# Redesigning a nanobody against a PAS domain-containing protein

The target, a PAS domain-containing protein from Alphaproteobacteria: MPVPYSKLLRHILLVDVAEGQHKLRVRLMGTRLVNCFDRDLTGQILQNTGSDPLGSVLAGYCRSALQERHPVAFGPMQCHMQDNDVLIHETLALPLSADMMRINMILMGISSQPRSAIGPLAG

The starting nanobody (both chains are numbered sequentially): QVQLQESGGGLVQAGGSLRLSCAASGILMRKNPVAWYRQTPGKQRERIAIIIGKGFQEYVDSVKGRFTISRDDAKNTMYLQMNSLIPEDTAVYYCNLTRVLKGGSDNFWGRGTQVTVSS

Structure prediction before any mutation:
Amino acid sequence: MPVPYSKLLRHILLVDVAEGQHKLRVRLMGTRLVNCFDRDLTGQILQNTGSDPLGSVLAGYCRSALQERHPVAFGPMQCHMQDNDVLIHETLALPLSADMMRINMILMGISSQPRSAIGPLAG
Amino acid sequence: QVQLQESGGGLVQAGGSLRLSCAASGILMRKNPVAWYRQTPGKQRERIAIIIGKGFQEYVDSVKGRFTISRDDAKNTMYLQMNSLIPEDTAVYYCNLTRVLKGGSDNFWGRGTQVTVSS
């Protein structure tokens, strides 16, 4: 089932993992995510602690995937918007390894949909 | 000058509810991440709820389903609705706003408001 590459990228966050230092650099941040967070973190380092709350949240997801060494899911979480709509947030973080030994990238799919679009009890 | 002021804390019986408010001046909450933290004596301050961007919200597990963070952009005010309170929720609650800059960020804090949950 073909999907245009550009449409898939809108929901994706790619993070490079530096060897031995656990440095997390955003390689690509999809445009849907930029709009959702009102921030484009492309090229920036995600830090576990400190000054950037969005960076801190995303770093936490990455660290979980690194520690578990298998796919990790976050959510679903309900978010209330001012227009009385309810959003469902789901995140899947996939640790990837080019050399089959060391995780060097985290691929995250982050979706946010109105509850009405998901249907009853979908999660 | 940026100021954050919390209100709504107090003493409440277990099972009860409180609503905390945090009014901001000198900076817009809709443009910046806003969060509630809490601190008990002898422990580090813990972020318990946050709003990022257009409405992305995250909670620590211990408050999910009981606490709701919200933001009223017209009043430049953030709220924390706390339901089904338990004695372990007793803490000083702090309002936080983070202004993200190139190369860093500014963090602004309120003075804190005490919440005490009696058994």

None of these binders has been made or tested, so every structure and binding effect here is a prediction.

## Round 1: P33V

Is binding to the target preserved in the P33V variant?

Prediction: No, it's reduced, and the starting design stays the reference. In CDR1, the binder's Pro33 rests against the target's Pro53. With valine, the model finds no reliable binding pose. Proline's compact ring may suit this contact, or help hold the loop in shape.

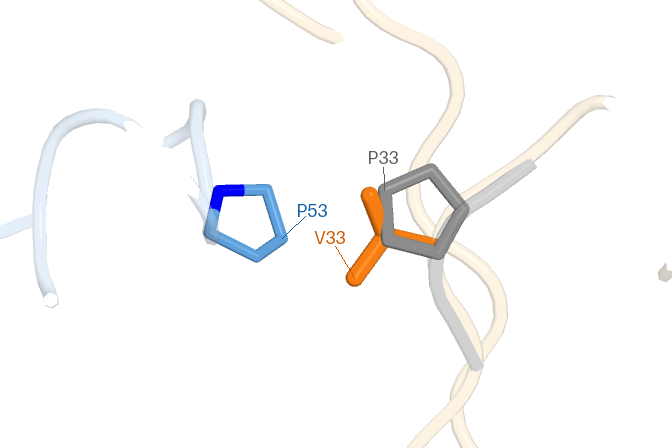
P33V overlaid on the earlier pose near Pro53, with the old side chain gray, the new one orange and target residues blue. These views use one predicted model apiece and draw its polar contacts as dashes; the text counts only contacts that most of the models share.

## Round 2: E58H

How does the E58H variant bind compared with the reference?

Prediction: It binds more tightly and becomes the new reference. Glu58, in CDR2, touches and hydrogen-bonds to the target's Tyr61. Histidine does both and also reaches the target's Val57. A largely uncharged ring probably suits this hydrophobic patch of helix better than a carboxylate.

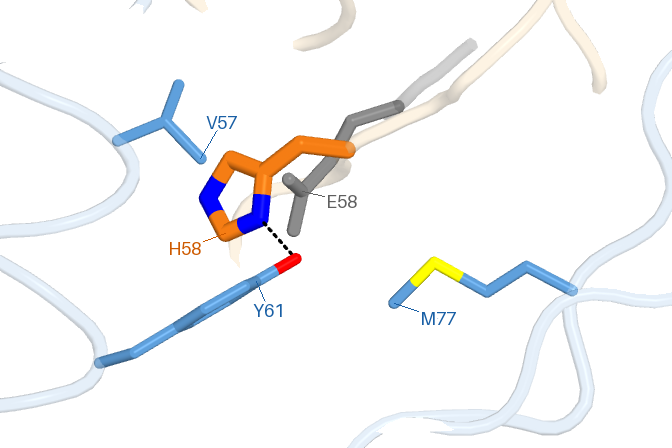
E58H with target residues Val57, Tyr61 and Met77.

## Round 3: Q57A

What does Q57A do to affinity for the target?

Prediction: It raises it substantially, so the reference now carries Q57A/E58H. Gln57, in CDR2, only grazes the target strand at Met77, Gln78 and His80, whereas alanine settles against Cys79.

Other binder residues join in: Ile51 meets Cys79, Tyr59 meets Met77, and the Gly55 backbone hydrogen-bonds to the target's His89. Shortening one side chain seems to let the whole loop sit closer.

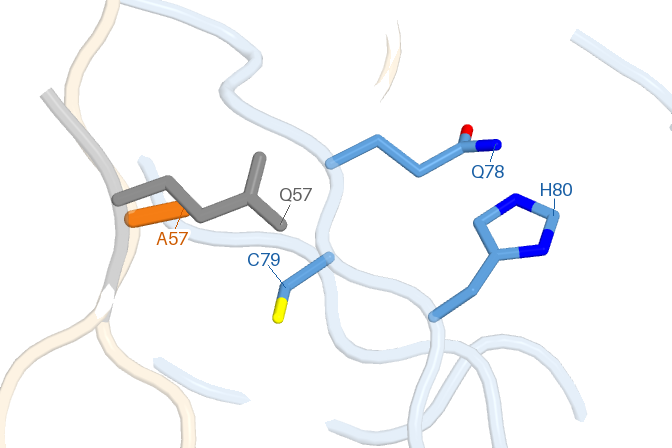
Q57A with target residues Gln78, Cys79 and His80.

## Round 4: S105D

Does binding survive the S105D change?

Prediction: No, it's sharply reduced, and the change is dropped. Ser105, in CDR3, just brushes the target's Ser51 in the reference, yet aspartate leaves the complex without a dependable pose. Its negative charge may be unwelcome near the target's Asp52.

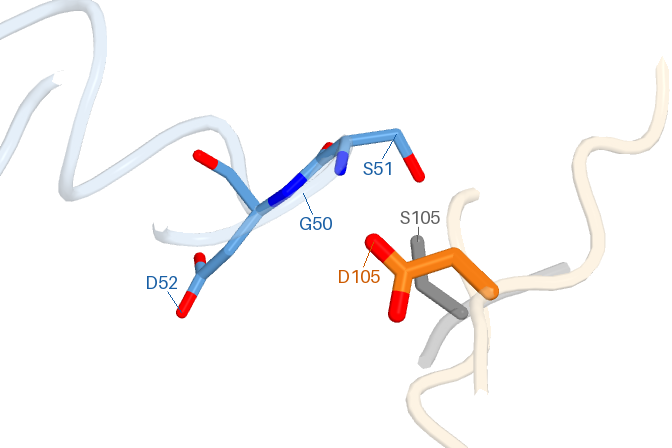
S105D overlaid on the earlier pose, near target residues Gly50, Ser51 and Asp52.

## Round 5: A57L

How does the A57L variant compare with the reference?

Prediction: It binds far more weakly, so alanine stays. Leucine keeps alanine's contact with the target's Cys79 and adds Met77, Gln78 and His89. The binder's Phe56 also gains contacts, with the target's Val57, Tyr61 and Ile110.

However, the backbone hydrogen bond between framework Ile69 and the target's His80 disappears. Leucine, like the original glutamine, is probably too large for a close approach to the strand. Extra contacts need not mean a better fit.

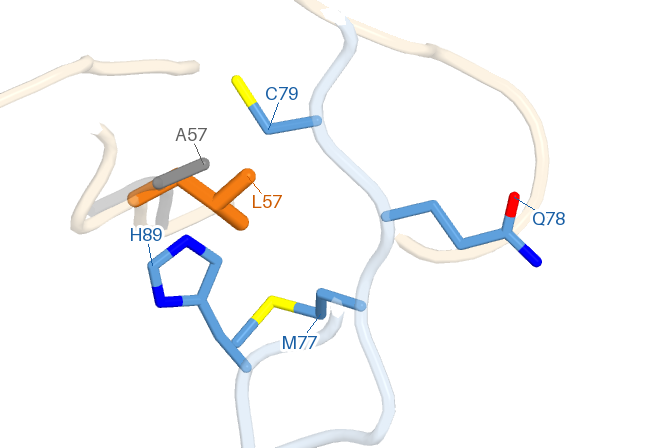
A57L with target residues Met77, Gln78, Cys79 and His89.

## Round 6: V100A

What does V100A do to affinity?

Prediction: It leaves it about the same, and the reference stands. Val100, in CDR3, lies against the target's Arg39 and Asp52, while alanine makes no lasting contact. The binder's Ser105 now nestles against the target's Ser51 and hydrogen-bonds to its backbone. Either that compensates, or valine contributes little.

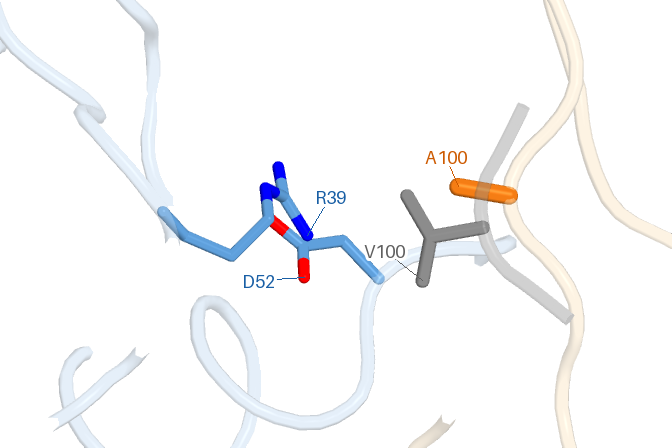
V100A with target residues Arg39 and Asp52.

## Round 7: Y59K

Is binding preserved in the Y59K variant?

Prediction: No, it's greatly reduced, so Tyr59 remains. This CDR2 tyrosine leans on the target's Met77 and hydrogen-bonds to the backbone of Gln78. Lysine holds on to neither. A flexible, charged chain is apparently a poor substitute for a ring that offers both a flat nonpolar face and a hydroxyl.

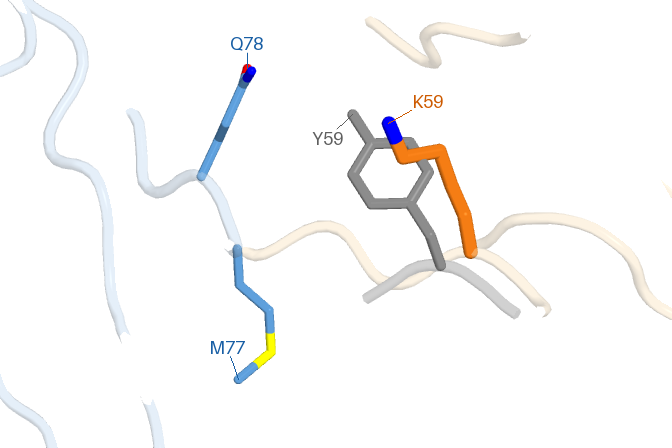
Y59K with target residues Met77 and Gln78.

## Round 8: G55L

How does the G55L variant bind relative to the reference?

Prediction: It binds much more weakly and is set aside. Gly55, in CDR2, hydrogen-bonds through its backbone to the target's His89. With leucine, no convincing pose emerges. There may be no room for the side chain, or the loop may need backbone angles that glycine adopts most easily.

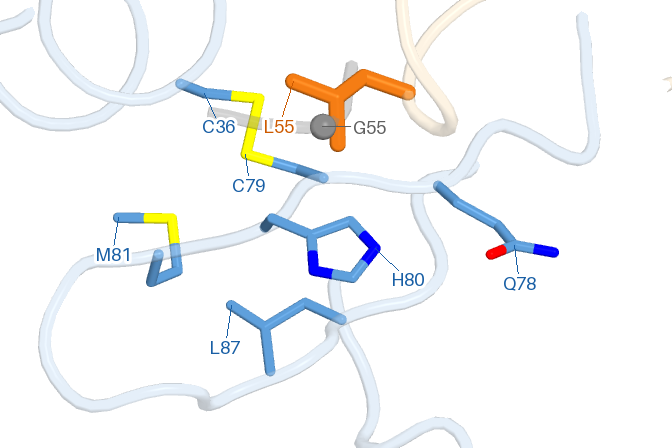
G55L with target residues Cys36, Gln78, Cys79, His80, Met81 and Leu87.

## Round 9: I52L

What effect does I52L have on affinity?

Prediction: It barely shifts it, so Ile52 stays. This CDR2 isoleucine touches the target's Leu54, and leucine extends the contact to Phe37, Pro53 and Val57. Elsewhere, binder Phe56 reaches target Ile110 and Ser105 engages Ser51, while Val100 loses Asp52. The hydrophobic patch seems to accept either isomer, with no net reward for the added contacts.

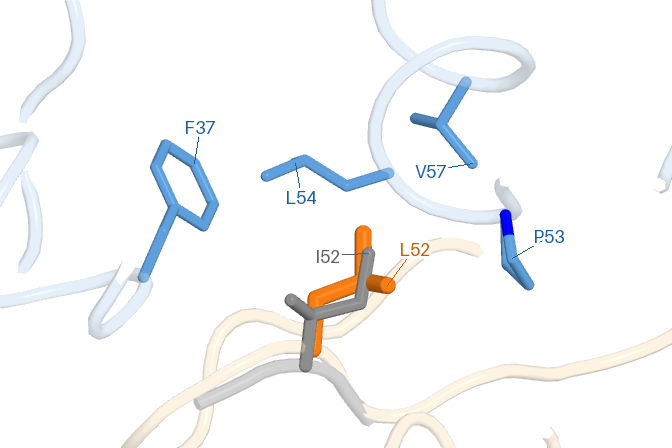
I52L with target residues Phe37, Pro53, Leu54 and Val57.

## Round 10: I50L

Does the I50L variant keep its hold on the target?

Prediction: Yes, binding is essentially preserved, and the reference is unchanged. At this CDR2 position, both isoleucine and leucine meet the target's Pro53. Binder Phe56 picks up target Val57, while His58 loses its hydrogen bond to target Tyr61. A nonpolar side chain of this size appears sufficient, however it branches.

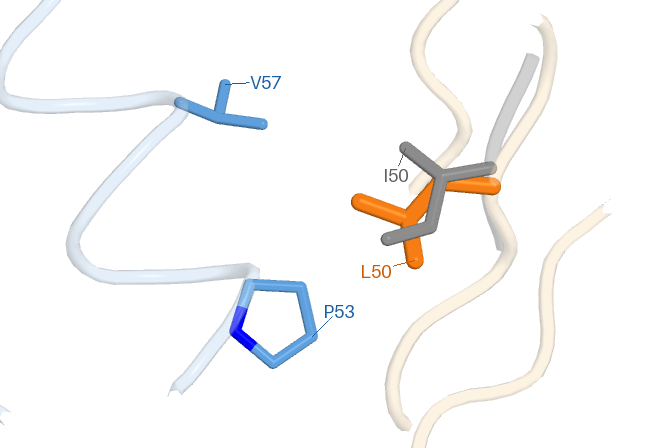
I50L with target residues Pro53 and Val57.

## Round 11: I52M

How does the I52M variant bind compared with the reference?

Prediction: It binds far more weakly and is not kept. Isoleucine sits against the target's Leu54, but methionine yields no trustworthy pose. Since leucine is tolerated here, hydrophobicity alone seems insufficient. The site may prefer a compact, branched side chain to a long, flexible one.

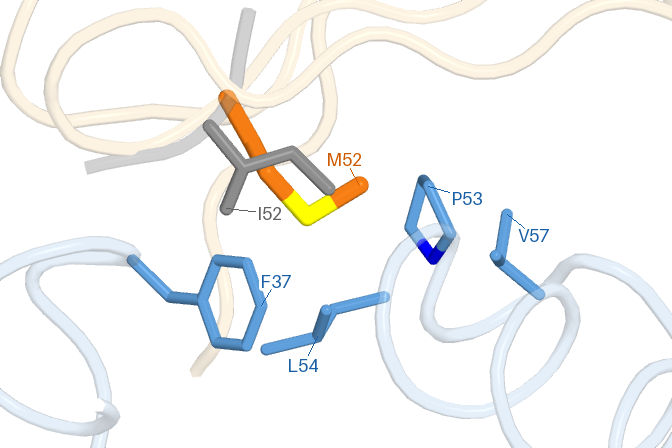
I52M with target residues Phe37, Pro53, Leu54 and Val57.

## Round 12: S105T

What does S105T do to affinity?

Prediction: It leaves it essentially alone, so serine stays. Threonine turns serine's glancing contact with the target's Ser51 into a firmer one with a hydrogen bond, while binder Val100 loses touch with target Asp52. Unlike aspartate, it keeps a neutral hydroxyl, which may explain why it is tolerated.

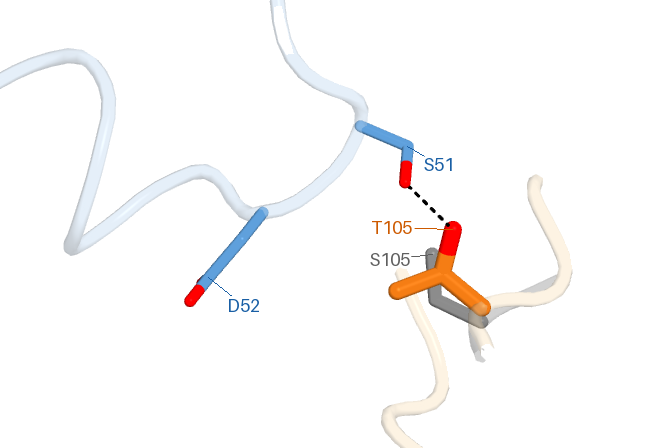
S105T with target residues Ser51 and Asp52.

## Round 13: V100F

Is binding preserved with V100F?

Prediction: No, it falls steeply, and Val100 is retained. Valine fits beside the target's Arg39 and Asp52, whereas phenylalanine gives no settled pose. Trimming this position to alanine costs little, so the likely problem is a bulky ring crowding these charged loop residues.

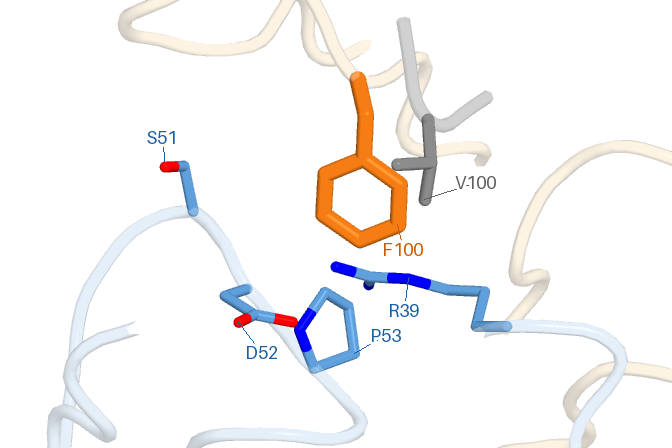
V100F with target residues Arg39, Ser51, Asp52 and Pro53.

## Round 14: P33W

How does the P33W variant compare with the reference?

Prediction: It binds much more weakly, so Pro33 stays. Tryptophan keeps proline's contact with the target's Pro53 and adds Arg39 and Leu54. But the binder loses His58's hydrogen bond to Tyr61 and Val100's contact with Asp52. The large ring may nudge the binder out of position. As the much smaller valine also fares worse, proline's shape or rigidity probably matters too.

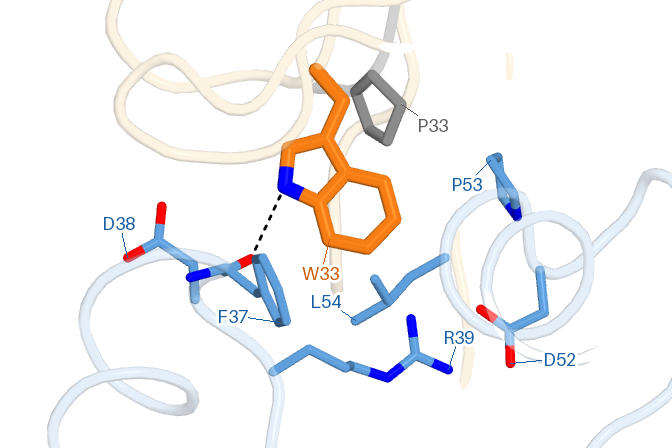
P33W with target residues Phe37, Asp38, Arg39, Asp52, Pro53 and Leu54.

## Round 15: V100E

How does V100E affect affinity?

Prediction: It makes little difference, and the reference stands. Valine touches the target's Arg39 and Asp52. Glutamate forms a salt bridge with Arg39 but brings its negative charge close to Asp52, so attraction and repulsion may cancel. Binder Ser105 also engages target Ser51, as it does with V100A.

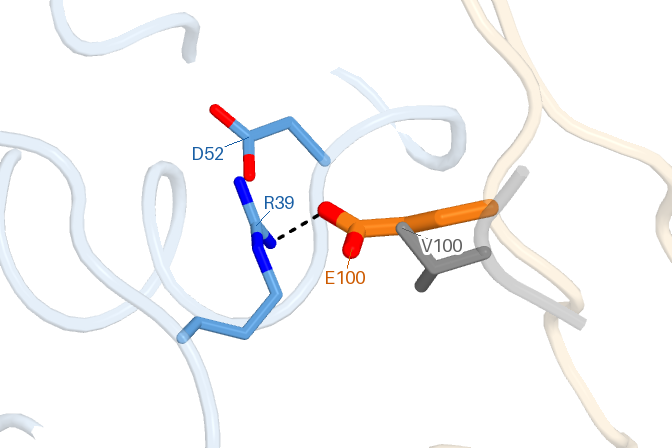
V100E with target residues Arg39 and Asp52.

## Round 16: S105L

Is binding preserved in the S105L variant?

Prediction: No, it's heavily reduced, and the change is dropped. Serine only skims the target's Ser51, but with leucine the model cannot place the binder reliably. Together with the aspartate and threonine results, this suggests a position that needs a small, neutral, polar residue.

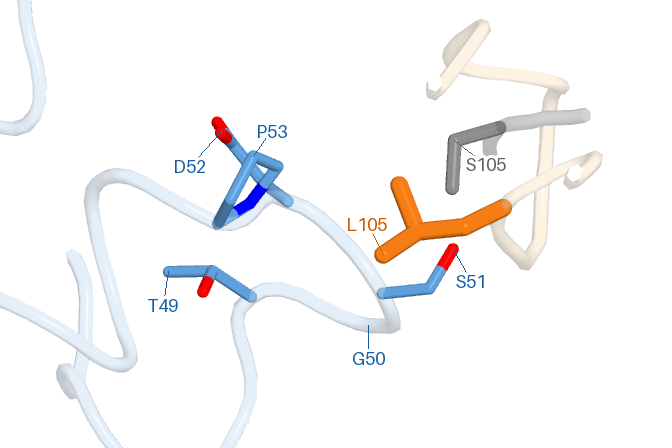
S105L overlaid on the earlier pose, near target residues Thr49, Gly50, Ser51, Asp52 and Pro53.

## What this target wants

The best design is Q57A/E58H, which has a confidently modelled interface and is predicted to bind far better than the start: QVQLQESGGGLVQAGGSLRLSCAASGILMRKNPVAWYRQTPGKQRERIAIIIGKGFAHYVDSVKGRFTISRDDAKNTMYLQMNSLIPEDTAVYYCNLTRVLKGGSDNFWGRGTQVTVSS

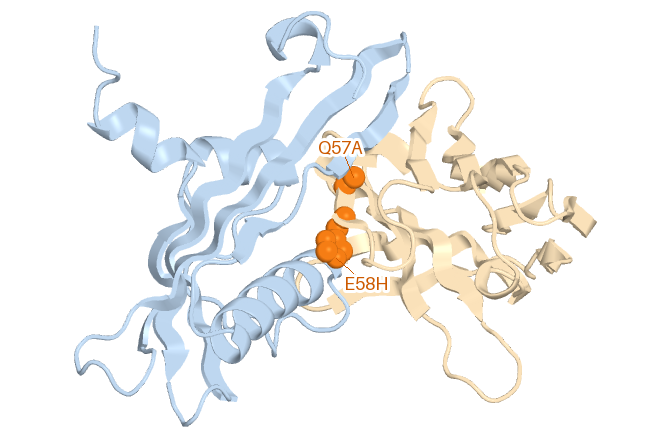
The final complex, with the target pale blue, the binder pale orange and the changed side chains as orange spheres.

The predictions favor an interface centered on CDR2. Against the target's strands, they call for glycine at binder position 55, a small alanine at 57 and tyrosine at 59. Framework Ile69, Arg71, Asp73 and Ala74 extend this contact through backbone hydrogen bonds to the target's His80 and Gln82.

Against the target's helices, they favor proline at 33, isoleucine or leucine at 50 and 52, and histidine over glutamate at 58. Binder Phe56 meets target Phe37 and His89, and Lys54 forms a salt bridge with target Asp38, though neither position was varied.

CDR3 offers no predicted gains among the changes tried. Position 100 accepts valine, alanine or glutamate, and 105 accepts serine or threonine.

The predictions argue against added bulk at 33, 55 and 57, an aromatic ring at 100, methionine at 52, lysine at 59, and aspartate or leucine at 105. Above all, they favor side chains that let the binder sit close to the target's strand, even when a larger one would touch more residues.